# Designing a minibinder against an ester cyclase

Target, an ester cyclase from Hyphomicrobiales (possibly a single domain): MSITDNKALVARFYEAFNTDNADIFRTVLSPVWTDHPEAPGQIPGPEGLIGVVGTFRKAFEGLHITPEQVVAEADHVVVRIRLEGHHIKDFYGHAPSGKHAVFHGMDMHRIENGAIAETWHFEDFSSLVT

Starting binder, 89 residues: SFAAAIIRRMKDQYKMQKKNAKLMERVIKRAQDDEPDAKEVLEAPRAIYKNYKKQMKKEMKALLKKMKDDGDDDDDAEELEAEIDKLFA

A model of the two together, with the target as the first chain:
């Protein structure tokens, strides 16, 4: 697939995130997709990501991810992201602030056989502490 | 102690985030000749990571101080302090 096709596939990933669309996740992710790191209790593949997004949406009302910049190289796509939502419930031990929270982060996706095969990520969750 | 276990888990998480930031920097750097926006994004992993590093150091130091104040084993506290100092050196 071309770099343009890889970017389009990754754009559909974030569309699925923002619409909570499990069918799109199952289409764009490899059945053997791996996440680096995995969340506590995350199962392999698309079903694992669907569960993680559900955990996010339970804790953050109006959850939204914005792919701010997208860079592709060979079979990799790196994305600078902004995550935001209203923090209403416990999230991995962080008591709800009752406020709008913003997190900045980076995702990197490796595309193989027309699907996302692996994702690496890190996020700055420091705003949960303030 | 619980505090020591928490600090060790925080250390592992910090190392993993550092590794991922470095991997992304390598990919962005390789893209610079083909992707004009790559130069603009090159510093983003480091910038985002800088805030995370600062907060993790602060939280680990605070937890270590609490461990010392609670009278936990001085040998464990000294070992963890050295590990923390090395981690953020």
């Amino acid at each position: 697939m071309s770099i343009t096709d890889n970017k389009a596939l990754v754009a559909r990933f974030y569309e699925a995130f923002n619409t909570d669309n499990a069918d799109i996740f199952r289409t764009v992710l490899s059945p053997v997709w791996t996440d680096h790191p995995e969340a506590p209790g995350q199962i392999p593949g698309p079903e694992g990501l669907i569960g993680v997004v559900g955990t996010f949406r339970k804790a953050f009302e109006g959850l939204h991810i914005t792919p701010e910049q997208v860079v592709a190289e060979a079979d990799h796509v790196v994305v600078r992201i902004r995550l935001e939502g209203h923090h209403i419930k416990d999230f991995y031990g962080h008591a709800p602030s009752g406020k709008h929270a913003v997190f900045h982060g980076m995702d990197m996706h490796r595309i193989e056989n027309g699907a996302i095969a692996e994702t690496w990520h890190f996020e700055d969750f420091s705003s949960l502490v303030t | 102690s619980f505090a020591a276990a928490i600090i060790r888990r925080m250390k592992d998480q910090y190392k993993m985030q550092k590794k991922n930031a470095k991997l992304m920097e390598r990919v962005i750097k390789r893209a610079q000749d083909d992707e004009p926006d790559a130069k603009e994004v090159l510093e983003a992993p480091r910038a985002i990571y800088k805030n995370y590093k600062k907060q993790m150091k602060k939280e680990m130091k605070a937890l270590l101080k609490k461990m010392k104040d609670d009278g936990d084993d001085d040998d464990d506290a000294e070992e963890l302090e050295a590990e923390i100092d090395k981690l953020f050196a």

The site centers on target strands carrying hydrophobic Val78, Met106, Met108, Trp120 and Phe122. Around them lie a loop containing Pro37, charged Glu73 and Arg80, and a short helix containing Ser126 and Val129. The binder covers this surface with helices 1 and 2 and the loop between them.

All structures and effects of sequence changes described here are computed, not measured. Each trial modifies the running best, and its substitutions, always in the binder, carry forward only if they improve the prediction.

## The Pro37 loop and the central strands

Q: Do Gln13 to Tyr and Tyr49 to Phe improve or worsen predicted binding?

A: They improve it, and both are kept. In helix 1, Gln13 has no stable contact, whereas Tyr13 rests against target Pro37. Aromatic rings pair well with proline, which may explain the gain. Position 49, in helix 2, only grazes target Phe122 with either ring, though its contribution cannot be separated.

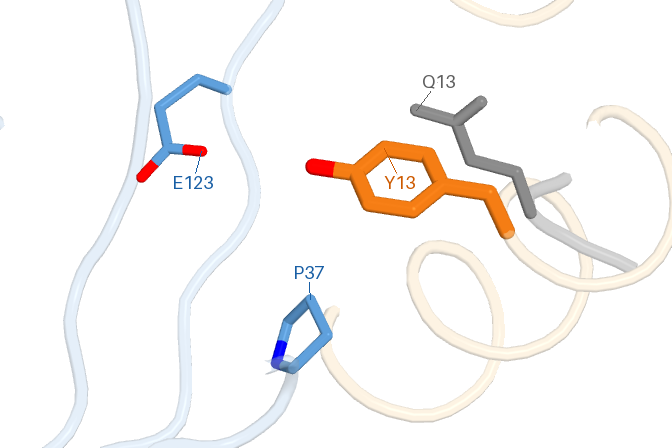
Gln13 to Tyr near target Pro37 and Glu123, with the old side chain gray, the new one orange and target residues blue. The close-ups each come from a single predicted structure, whose polar contacts are dashed; the discussion ignores those that don't recur across predictions.

Q: Does the variant with Met16 to Glu, Asn20 to Ser, Met24 to Ile and Ile28 to Leu lose predicted affinity?

A: No, it gains affinity, and these helix 1 substitutions carry forward. Glu16 stays against target Pro37. Ser20 keeps the hydrogen bond to the target's His36 backbone but only packs against His121, to which Asn20 also bonded. Ile24 covers less than methionine yet retains target Val78, Met106, Met108 and Phe122, while Leu28 adds target Val71 to its Val78 contact. Branched hydrophobic side chains plausibly suit this greasy patch, but no single substitution can take the credit.

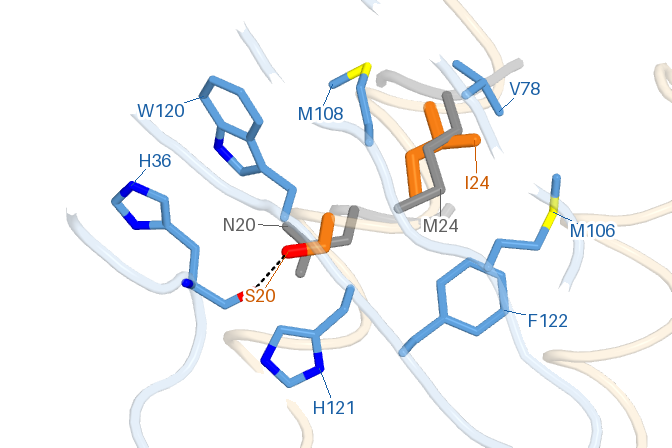
Met24 to Ile and Asn20 to Ser with target His36, Val78, Met106, Met108 and Phe122.

## The rim around Arg80 and Asp124

Q: Do Glu16 to Leu and Ala44 to Ile give better predicted affinity than the running best has?

A: No, poorer affinity. Leu16 still touches target Pro37. In helix 2, Ile44 trades alanine's contact with target Met106 for one with Arg80, and binder Ile48 also loses Met106. Reduced coverage of that methionine could matter, as could losing the charge at 16.

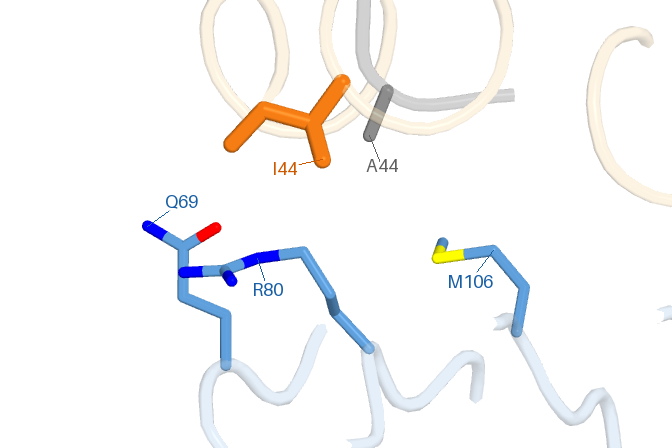
Ala44 to Ile with target Gln69, Arg80 and Met106.

Q: Is modelled binding improved or worsened by Phe49 to Ile and Tyr52 to Phe?

A: It is worsened. Ile49 still meets target Phe122, and Phe52, also in helix 2, adds target Phe125 to its Asp124 contact. Binder Ile48 loses target Arg80, but the contacts offer no clear explanation. An aromatic ring at 49 may fit better than a branched chain.

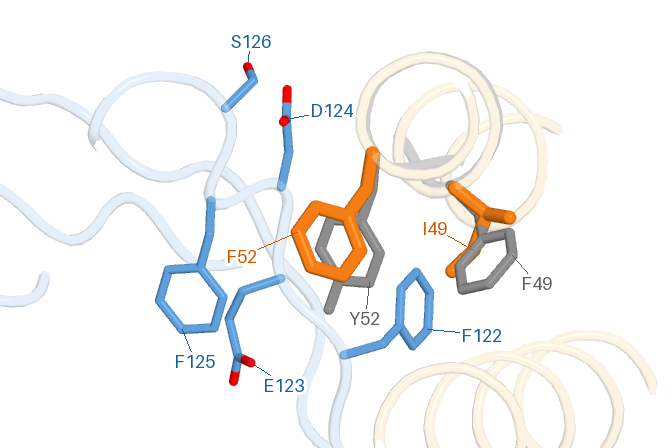
Tyr52 to Phe and Phe49 to Ile with target Phe122, Asp124 and Phe125.

## The patch around Met106

Q: Is the variant with Glu16 to Lys and Ile24 to Tyr expected to lose affinity?

A: Yes, a great deal. Lys16 loses contact with target Pro37. Tyr24 reaches further than isoleucine and hydrogen-bonds to the backbone of target Met106 and Trp120, but binder Ser20 loses its bond to His36 and its contact with Trp120. The large ring may displace its neighbors, although the charge reversal at 16 could also contribute.

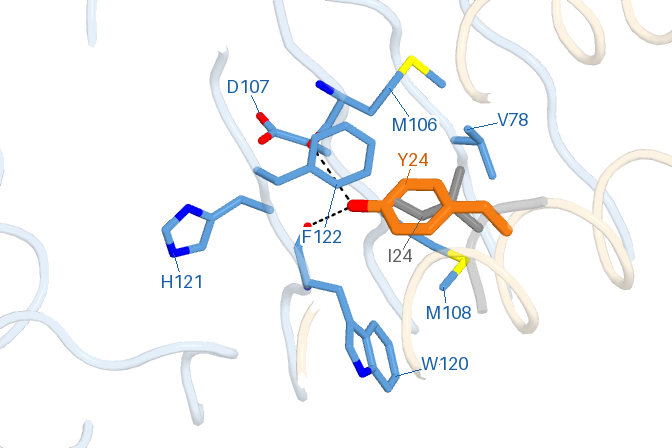
Ile24 to Tyr with target Val78, Met106, Met108, Trp120 and Phe122.

Q: Do Ala44 to Tyr and Pro45 to Ala raise predicted affinity above the running best?

A: No, it is about equal. Both helix 2 positions keep target Met106, and Tyr44 adds Arg80 and a hydrogen bond to His104. Meanwhile, binder Ile24 loses target Val78, so gains and losses may cancel. Position 44 appears to have room for a large residue.

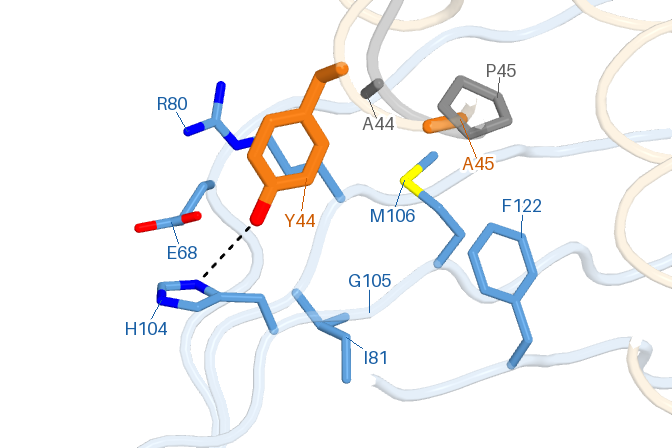
Ala44 to Tyr and Pro45 to Ala with target Arg80, His104 and Met106.

Q: Do Glu16 to Tyr, Ile24 to Ala, Ala31 to Ser and Phe49 to Leu help or hurt predicted binding?

A: They hurt it greatly. Ala24 keeps only target Phe122, giving up Val78, Met106 and Met108, and Leu49 loses Phe122. Tyr16 hydrogen-bonds to target His36, but binder Ser20 no longer does. Ser31 stays against target Glu73. Stripping hydrophobic packing from the center is the likeliest cause, though it is not isolated.

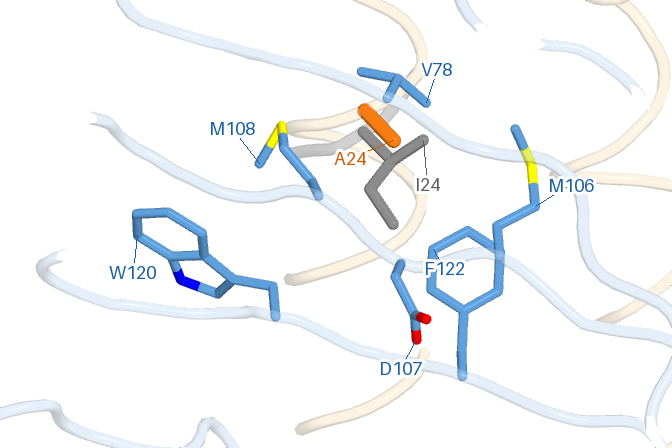
Ile24 to Ala with target Val78, Met106, Met108 and Phe122.

## From Asp124 to Val129

Q: Does the variant with Tyr52 to Val and Gln55 to Phe lose modelled affinity?

A: No, it gains affinity and becomes the running best. Val52 keeps the contact with target Asp124. Further along helix 2, Phe55 retains glutamine's contacts with target Ser126 and Val129 and adds Phe125. A ring probably suits these nonpolar neighbors better than an amide, and the smaller valine may leave it room.

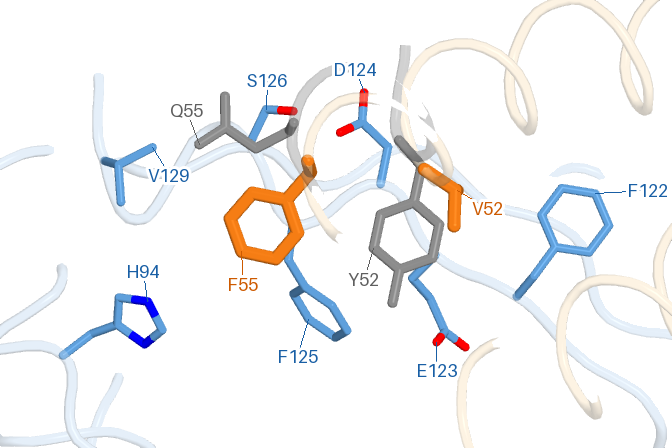
Gln55 to Phe and Tyr52 to Val with target Asp124, Phe125, Ser126 and Val129.

Q: Do Arg9 to Phe and Asn51 to Lys give better expected affinity than the running best has?

A: No, about equal affinity. In helix 1, Phe9 reaches target Pro40, where arginine had no lasting contact. In helix 2, Lys51 stays against target Asp124 but loses asparagine's hydrogen bond and forms no salt bridge. Opposite charges do not necessarily pair just because they are close.

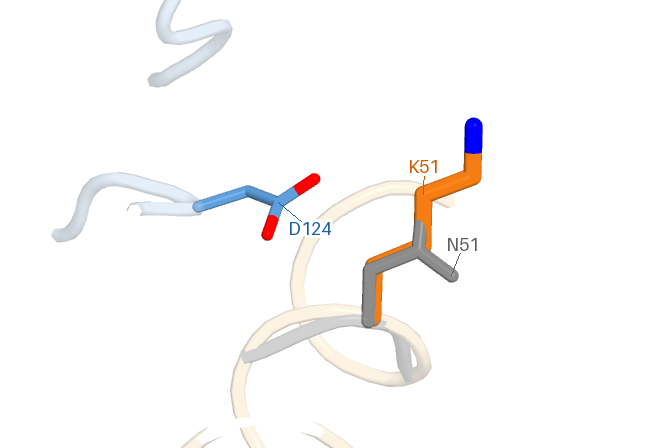
Asn51 to Lys beside target Asp124.

## The central strands and their edge at Gln69

Q: Do Arg8 to Ala, Ile24 to Met, Glu40 to Asp and Asn51 to Lys improve or worsen predicted binding?

A: Neither; they look neutral. Position 8 in helix 1 has no stable target contact, position 40 in helix 2 only brushes target Gln69, and Lys51 again loses the bond to Asp124. Met24 keeps isoleucine's contacts and adds target Asp107 and Trp120. Either medium-sized hydrophobic residue seems to fill this space.

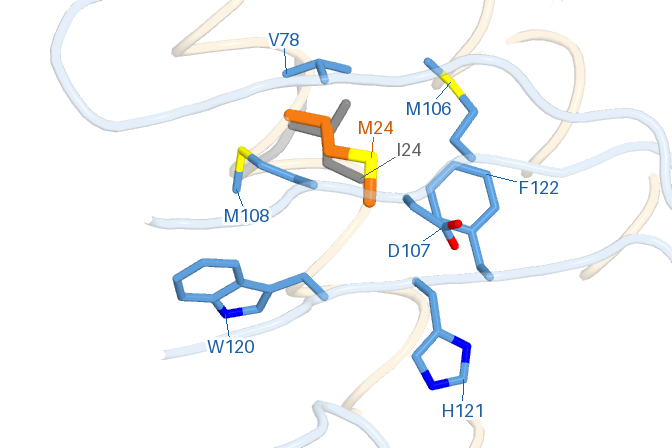
Ile24 to Met with target Val78, Met106, Asp107, Met108, Trp120 and Phe122.

Q: Is the variant with Asp37 to Asn and Pro45 to Ala predicted to lose affinity?

A: No, affinity is preserved. Binder position 37, in helix 2, only skims the strand around target Val71 with either residue. Ala45 keeps proline's contact with target Met106. Binder Ile24 loses target Val78 and Met106 but gains Trp120, suggesting that the center tolerates some repacking.

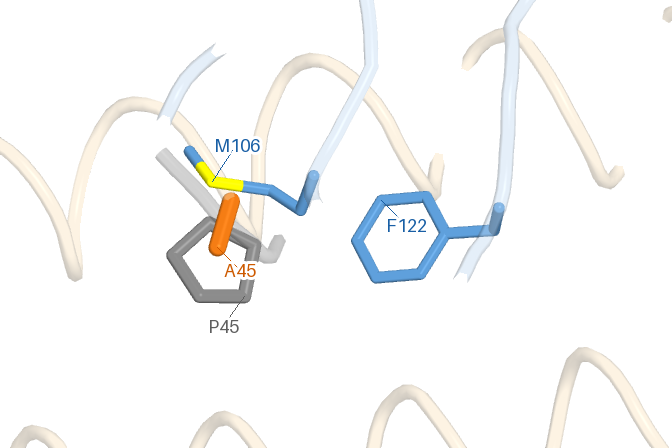
Pro45 to Ala with target Met106 and Phe122.

Q: Do Pro45 to Ala and Asn51 to Lys together surpass the running best in predicted affinity?

A: No, they roughly match it. Ala45 still meets target Met106, and Lys51 touches target Asp124 without a hydrogen bond. Along with the earlier trials, this suggests that neither the proline ring nor that bond is essential.

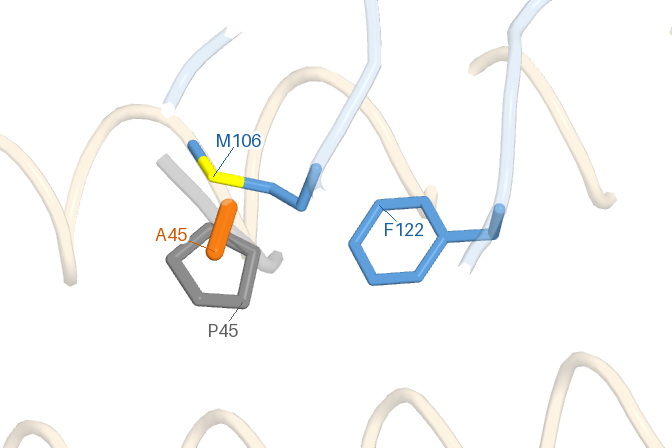
Pro45 to Ala beside target Met106 and Phe122.

## Helix 1, from target His36 to Glu73

Q: Do Glu16 to Trp, Leu28 to Ile, Ala31 to Pro and Glu59 to Asp strengthen or weaken modelled binding?

A: They weaken it. Trp16 adds target His36 to the Pro37 contact, and Asp59 in helix 2 keeps the hydrogen bond to target His94. However, Ile28 loses target Val71, Pro31 draws back from Glu73, and binder Val27 loses Val78. Proline lacks the backbone hydrogen a helix needs, so it may distort this end of helix 1.

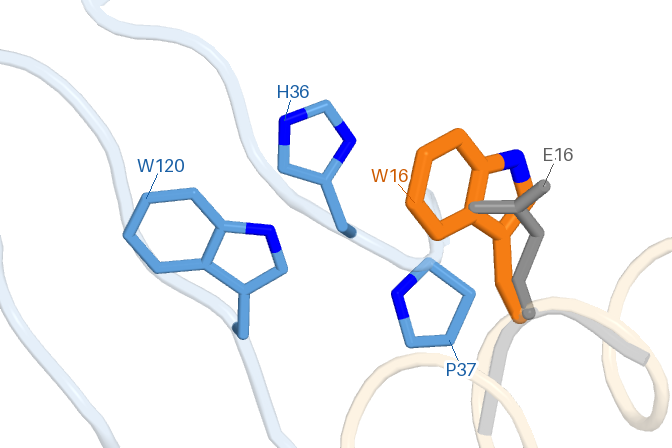
Glu16 to Trp with target His36, Pro37 and Trp120.

Q: Does the variant with Glu16 to Leu, Ser20 to Trp, Arg30 to Tyr and Ala38 to Glu lose predicted affinity?

A: Yes, affinity is lost. Leu16 keeps target Pro37, but Trp20 gives up serine's bond to the His36 backbone, and Tyr30 cannot make arginine's salt bridge with target Glu73. In helix 2, Glu38 loses a faint contact with target Val71. Lost polar pairings or crowding at 20 could be responsible.

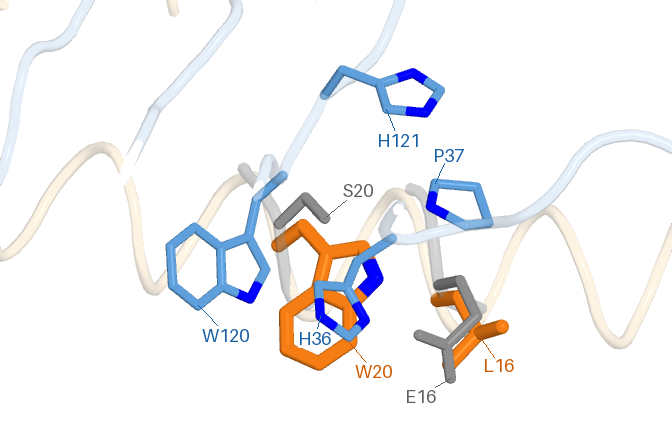
Ser20 to Trp and Glu16 to Leu with target His36, Pro37, Trp120 and His121.

Q: Are Tyr13 to Met and Val27 to Leu expected to give better affinity than the running best has?

A: No, about equal affinity. Met13 only grazes target Pro37 and Glu38, where tyrosine packs against both. Leu27 keeps target His76, Val78 and Met108 and adds Glu73. The changes may offset each other, or both may matter little.

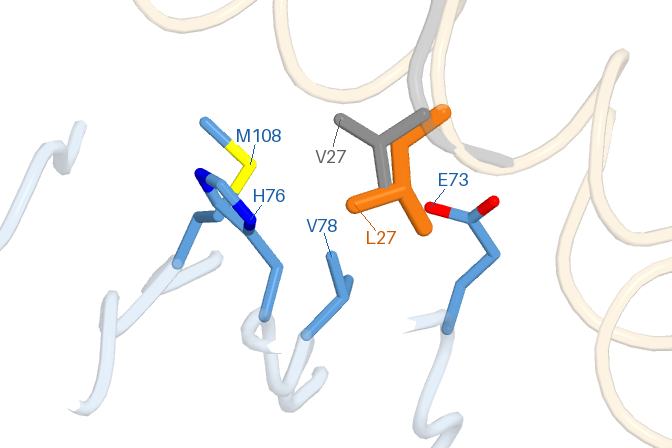
Val27 to Leu with target Glu73, His76, Val78 and Met108.

Q: Do Glu16 to Ala, Gln17 to Glu, Leu28 to Val and Asp37 to Leu improve or worsen predicted binding?

A: Neither; they look neutral. Ala16 still touches target Pro37, so a negative charge here seems unnecessary. Glu17 keeps target Pro37 and Phe122 and hydrogen-bonds to the Glu123 backbone, though nearby like charges may offset that bond. Val28 keeps target Val78 but loses Val71, and Leu37 makes no stable contact.

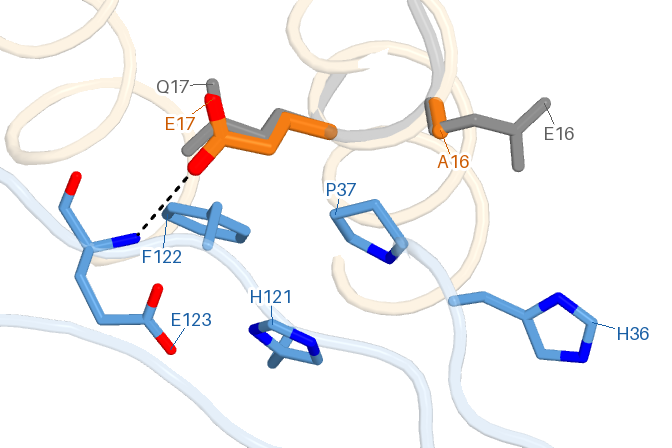
Gln17 to Glu and Glu16 to Ala with target Pro37, Phe122 and Glu123.

## What this target asks of a binder

The overall best carries Tyr13, Glu16, Ser20, Ile24, Leu28, Phe49, Val52 and Phe55. It is predicted to bind far better than the starting design, with a confidently modelled interface.

Final sequence: SFAAAIIRRMKDYYKEQKKSAKLIERVLKRAQDDEPDAKEVLEAPRAIFKNVKKFMKKEMKALLKKMKDDGDDDDDAEELEAEIDKLFA

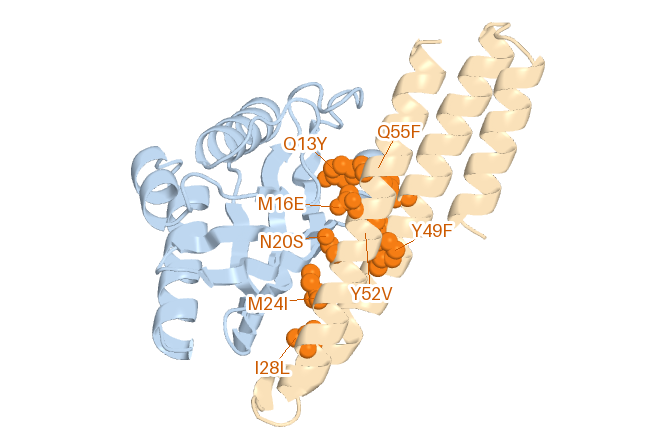
The final complex, with the target pale blue, the binder pale orange and side chains that differ from the start as orange spheres.

The predictions favor a hydrophobic center over target Val78, Met106, Met108 and Phe122. Binder position 24 suits isoleucine or methionine, supported by aliphatic residues at 27, 28 and 48 and by Phe49. At the edges, they favor Tyr13 against target Pro37, and Phe55, paired with Val52, against target Phe125 and Val129. The best design also has a small Ser20 bonded to the target's His36 backbone and Arg30 paired with target Glu73. Binder positions 37, 45 and 51 tolerate the alternatives tried.

Because substitutions come in groups, the cautions are inferences. The predictions disfavor designs with alanine or tyrosine at 24, isoleucine or leucine at 49, isoleucine at 44, tryptophan at 20 or proline at 31. At 16, they favor glutamate or alanine over leucine, lysine or an aromatic ring. Above all, they favor a well-fitted center over simply adding contacts.